# A helical minibinder against a halobacterial RidA family protein

The target was a RidA family protein from Halobacteria: MEKTVFRRENEGDDEVAATAVRTRHPDHDHVQLDGFVAPGETPKDQADRGLSFADRFLREYCDGSLEDVTMIRHFVREDLLPEAEFEIGEACRNHFASPELPGTVMVGVSDVVGGDHAVKMEMEATIPHEREETEVVELPPPPGYTNSAERSE

Our starting point was this minibinder of 89 residues: SKEKAMVSFLDYIEGYLNKGPNPENIRMIRKVVSVLEVMSRGDEELSRLVRELRRAVDSEKFDKEKIMRIVNEIRRVLRERIARKEAAQ

Every structure and binding effect we will discuss was predicted by computation, and none was measured in a laboratory.

The site was mostly helical. Target P82 and F86 offered nonpolar surface amid the charged side chains of K44, E83, E87, E90 and R93, with P43 and the loop residue T42 completing the patch.

The starting binder met it with two helices. From helix 1, F9 lay against target E83 and F86, Y12 lay against target F86 and E90, and Y16 formed a hydrogen bond to that same glutamate. From helix 2, M28, K31 and V32 gathered around target F86, with M28 also reaching target R93. Farther along, binder V35, V38 and M39 together covered target P82 and E83.

We will compare each variant with its parent, meaning the best design up to that point. All swaps were in the binder.

## The two helices facing the site

The first variant combined F9H in helix 1 with V35G in helix 2. Under these swaps, predicted affinity for the target went down. In the parent, F9 rested on target E83 and F86, and V35 on target P82 and E83, but the variant could not be placed reliably. Histidine is more polar than phenylalanine, while glycine removes a side chain and tends to loosen a helix. Either could have caused the loss.

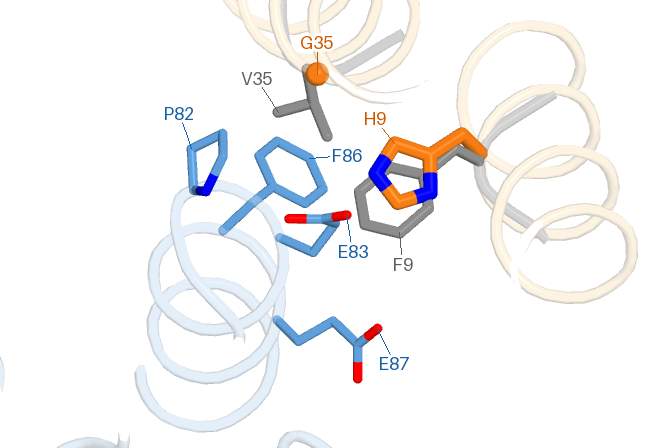
F9H and V35G laid onto the parent's pose near target P82, E83, F86 and E87, with old side chains in gray, new ones in orange and target residues in blue. In every panel, a dashed line is a polar contact in that particular model; some don't hold up in repeat predictions, and the text doesn't count them.

Next came V35H and M39H, a turn apart on helix 2. Versus the parent, this pair was predicted to bind worse. V35 had covered target P82 and E83, and M39 had leaned on that same glutamate. No dependable pose emerged for the histidines. Two polar rings may have fitted poorly where nonpolar side chains had met a proline ring and the carbon stem of a glutamate.

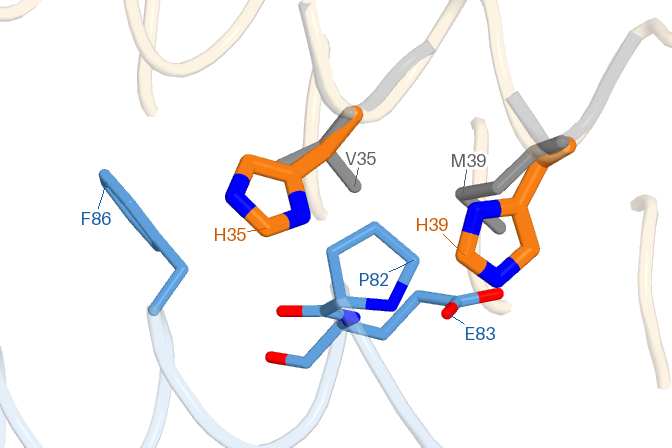
V35H and M39H superimposed on the parent's pose, beside target P82, E83 and F86.

Incorporating K31M and V32A, neighbours on helix 2, reduced the computed affinity. Both original residues had touched target F86, and the variant's position on the target was uncertain. Methionine kept a long chain but dropped the lysine's positive charge near an acidic surface, while alanine offered less bulk than valine. Because the swaps came together, we cannot assign the loss to either.

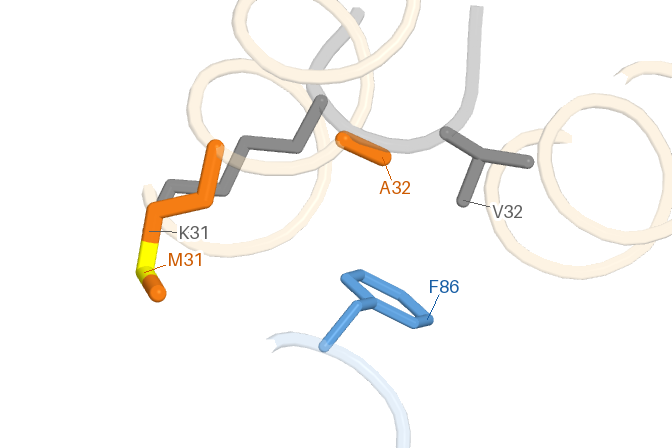
K31M and V32A next to target F86.

Another variant paired Y12W in helix 1 with M39K in helix 2. With these swaps, modelled affinity fell. Y12 had lain across target F86 and E90, and M39 against target E83. You might imagine a larger ring covering more surface, or a lysine pairing with the glutamate, but there was no trustworthy pose to support either idea. The ring's bulk or the loss of methionine's nonpolar contact may have mattered.

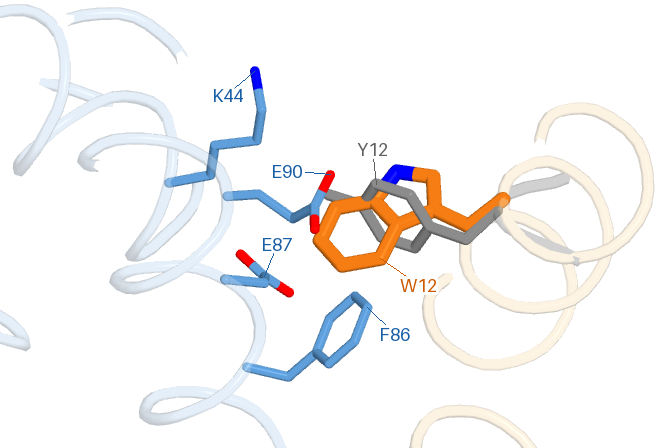
Y12W, with the variant laid onto the parent's pose, among target K44, F86, E87 and E90.

Then Y12L was combined with V32A. Compared with the parent, this variant was expected to bind more weakly. Both positions had contacted target F86, with Y12 also reaching target E90, and the new contacts could not be established. Leucine lacks tyrosine's flat ring and hydroxyl, and alanine is smaller than valine, so together they plausibly left the target's phenylalanine less well covered.

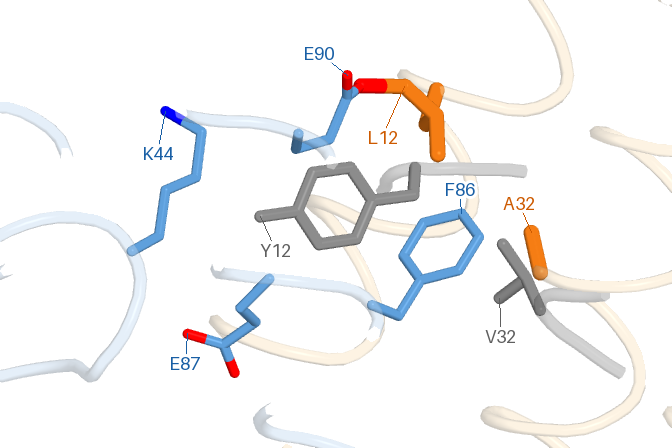
Y12L and V32A with target K44, F86, E87 and E90.

## Target E83, F86 and their surroundings

Introducing F9D alone in helix 1 lowered the predicted affinity. The phenylalanine had sat against target E83 and F86, whereas the aspartate variant had no clear placement. The likely problem was twofold: the swap removed a broad nonpolar surface, and it put a negative charge close to a target glutamate.

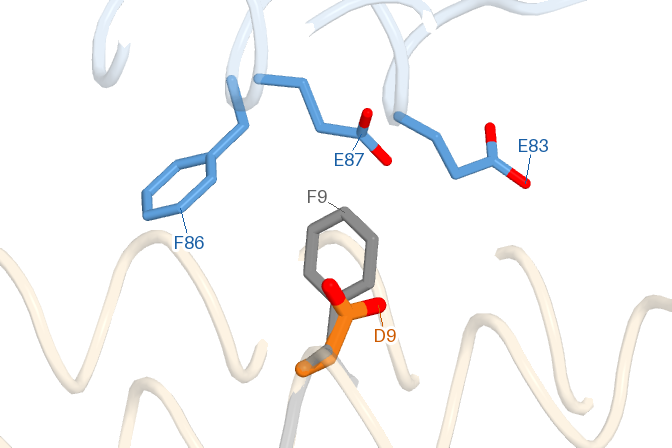
F9D overlaid on the parent's pose, facing target E83, F86 and E87.

Under F9V, at the same position, computed affinity dropped. Again, no reliable arrangement replaced the parent's contacts with target E83 and F86. Valine is uncharged and hydrophobic, so repulsion could not explain this result. It is also short and branches close to the backbone, which suggests that it lacked the necessary reach or sat less comfortably in the helix.

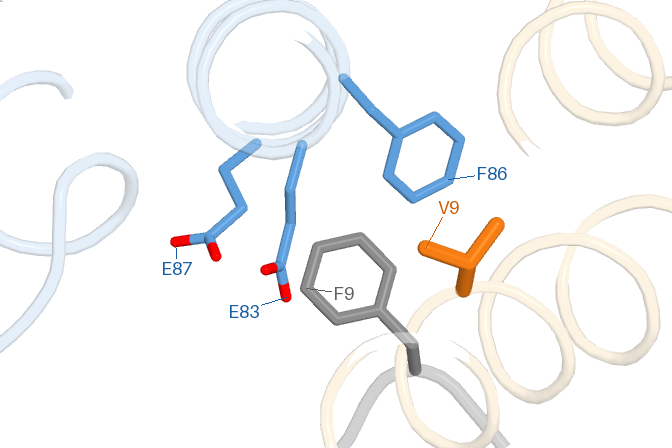
F9V opposite target E83, F86 and E87.

Over on helix 2, the next swap was M39V. Versus the parent, it was modelled as a weaker binder. Methionine had extended to target E83, and with valine the binding geometry was unresolved. Here position 39 changed on its own, so we can infer that nonpolar character was not enough. Methionine's length and its greater preference for helices may both have helped.

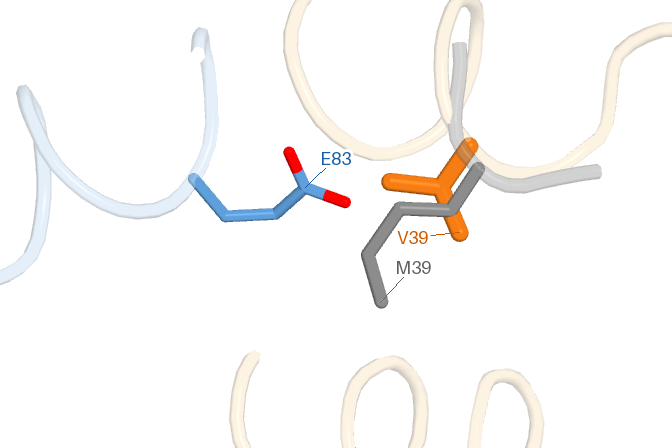
M39V beside target E83.

Incorporating E24D in helix 2 and N72Q in helix 4 left predicted affinity about the same. Neither position kept a consistent contact with the target, before or after. An acid remained an acid and an amide remained an amide, each changing by one carbon, so the interface probably felt little difference. The swaps were not carried forward.

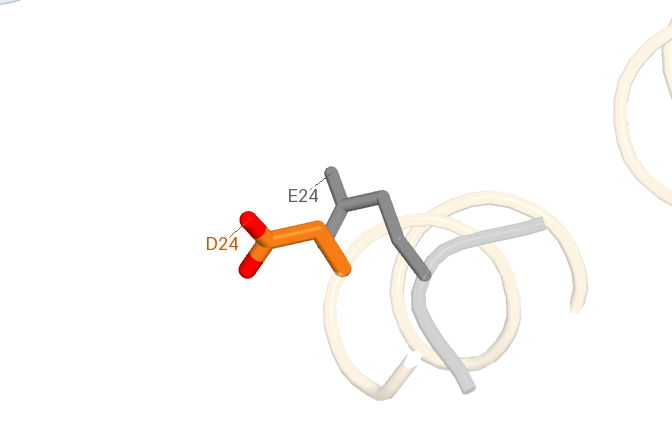
E24D, with no target residue near enough to be drawn.

With Y12E in helix 1, the expected affinity went down. Tyrosine had spanned target F86 and E90, and the glutamate variant could not be positioned with any certainty. It presumably gave up aromatic packing while bringing like charges together. Tryptophan and leucine had been tried here alongside other swaps, but this variant tied a loss to position 12 itself.

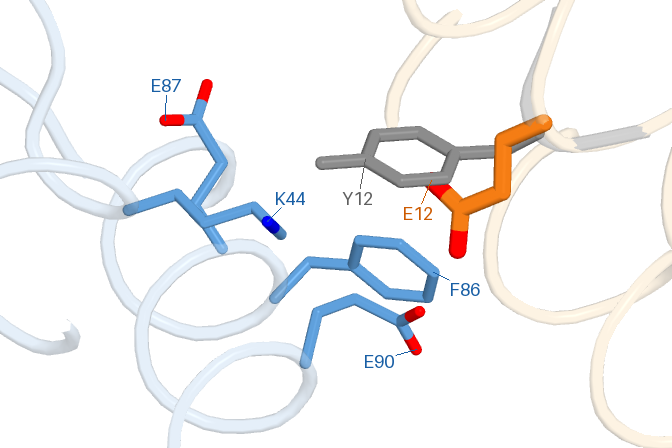
Y12E placed on the parent's pose, near target K44, F86, E87 and E90.

Back on helix 2 came K31Y. Relative to the parent, it was predicted to bind less well. The lysine had rested against target F86, a reminder that a charged residue also has a hydrocarbon stem to pack with. Tyrosine yielded no convincing pose, and thus no evidence of two rings stacking. A bulky, rigid side chain may simply have been awkward here.

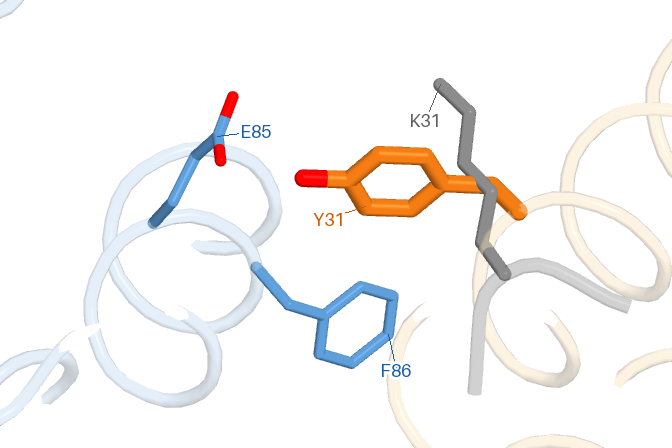
K31Y alongside target E85 and F86.

## Along the target helix from E83 to R93

The next variant carried F9T in helix 1 and V32E in helix 2. Incorporating both reduced the modelled affinity. F9 and V32 had each touched target F86, with F9 also meeting target E83, and where their replacements sat remained unclear. A short polar residue and an acid seemed poor partners for a phenyl ring among glutamates, although their separate effects were unknown.

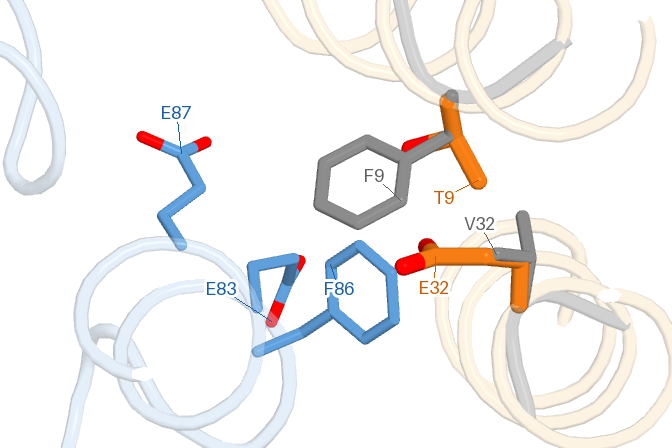
F9T and V32E laid onto the parent's pose, with target E83, F86 and E87.

Under F9M in helix 1, predicted affinity for the target went up sharply. Methionine kept the phenylalanine's contacts with target E83 and F86 and also reached target E87. The effect extended a turn along the helix, where binder Y12 gained contacts with target K44 and E87.

Why methionine, when valine and aspartate had each fared worse than phenylalanine? A reasonable reading is that this position favored a long, nonpolar side chain, and that a flexible one let the helix settle better than a rigid ring did. This variant replaced the starting design as the parent.

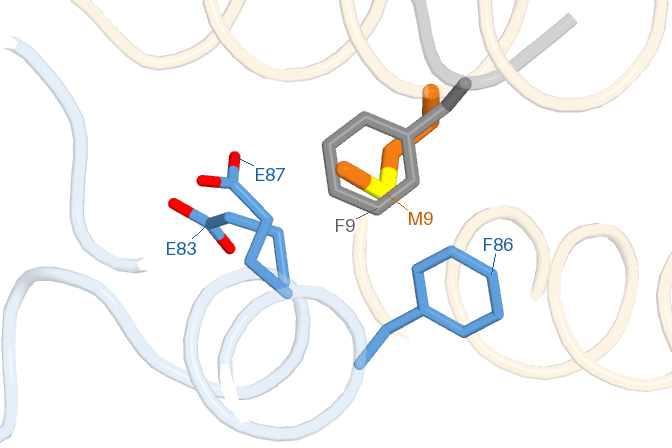
F9M opposite target E83, F86 and E87.

Onto that background came S8R in helix 1 and M28Q in helix 2. Versus the parent, the pair was predicted to bind far better. Serine had made no lasting contact, whereas arginine lay against target T42 and formed a salt bridge with target E87. Binder Y12 also gained a hydrogen bond to that glutamate. Meanwhile, M28 had rested on target F86 and R93, but glutamine only grazed target F86, E90 and R93.

A long, positive side chain reaching an acid is an appealing explanation, but neither swap was tested alone, so the credit belongs to the pair. Both joined F9M in the new parent.

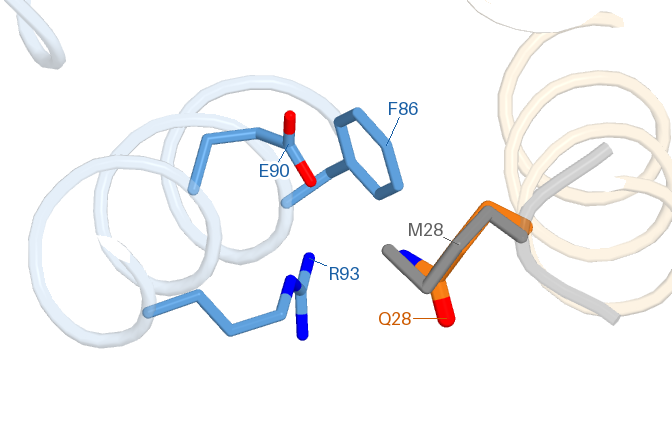
M28Q near target F86, E90 and R93.

Adding K31Q and V32A on helix 2 made little difference to the computed affinity. Glutamine and alanine both touched target F86, as lysine and valine had. Binder M9, which in this parent lay against target E83 and E87, exchanged the latter contact for one with target F86.

Recall that V32A had appeared in two variants with weaker predicted binding. Its partner swap and its parent were both different here, so alanine was evidently tolerable in at least one setting. The parent kept K31 and V32.

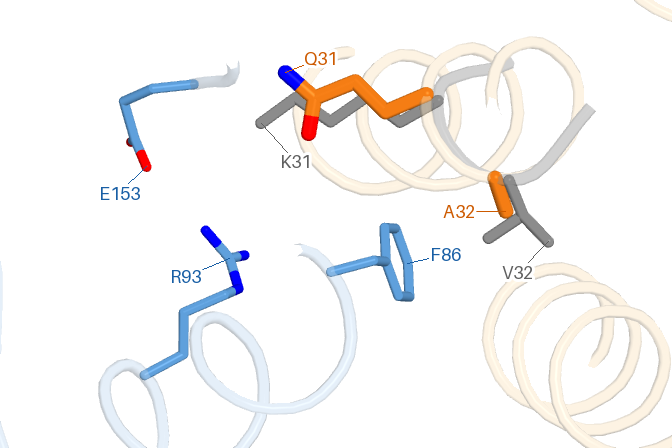
K31Q and V32A with target F86, R93 and E153.

Under Q28K in helix 2, predicted affinity declined. Where glutamine had only brushed the surface, lysine formed a salt bridge with target E90. However, it also pressed against target R93, bringing two positive charges close together, and binder Y12 lost its contact with target E90. Those costs apparently outweighed the new salt bridge, and Q28 stayed.

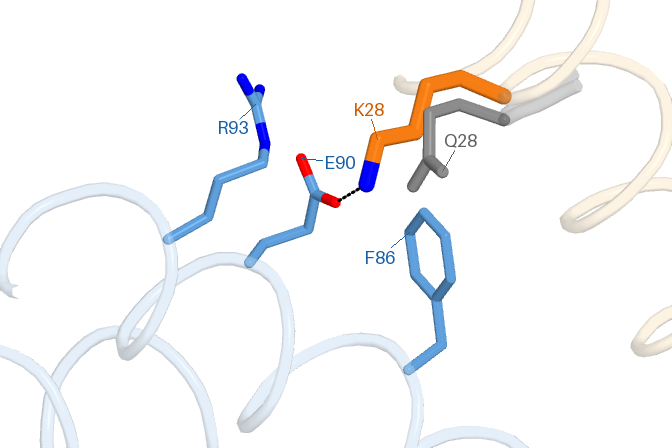
Q28K near target F86, E90 and R93.

## The interface as a whole

The best design overall carried S8R, F9M and M28Q, and it was predicted to bind far better than the starting design.

Its sequence was: SKEKAMVRMLDYIEGYLNKGPNPENIRQIRKVVSVLEVMSRGDEELSRLVRELRRAVDSEKFDKEKIMRIVNEIRRVLRERIARKEAAQ

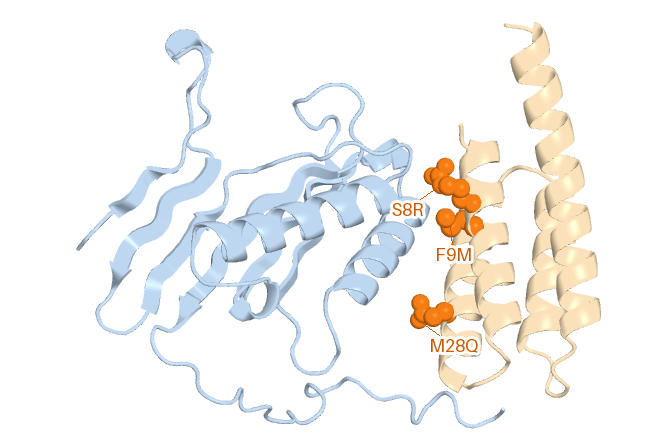
The whole final complex, with the target in pale blue, the binder in pale orange and the side chains changed by S8R, F9M and M28Q as orange spheres.

So what did this target want from a binder? On helix 1, the predictions favored a long, flexible, nonpolar residue at position 9, against target E83 and E87. They favored tyrosine at 12, which spanned target K44, F86, E87 and E90 and hydrogen bonded to E87. Arginine at 8, bridging to target E87, was favored in combination with neutral glutamine at 28. Binder A5 touched target E83 and binder Y16 hydrogen bonded to target E90, though neither was varied.

On helix 2, positions 31 and 32 covered target F86, and in the best design glutamine with alanine served about as well as lysine with valine. Nonpolar V35, V38 and M39 covered target P82 and E83. Methionine was preferred to valine at 39, while 35 changed only in pairs and 38 went untested.

The predictions argued against acids at binder positions 9 and 12, short branched residues at 9 and 39, tyrosine at 31, and a positive charge at 28 beside target R93. Overall, they favored well-fitted packing around target F86, with positive charge placed where it could reach a glutamate without crowding a like charge.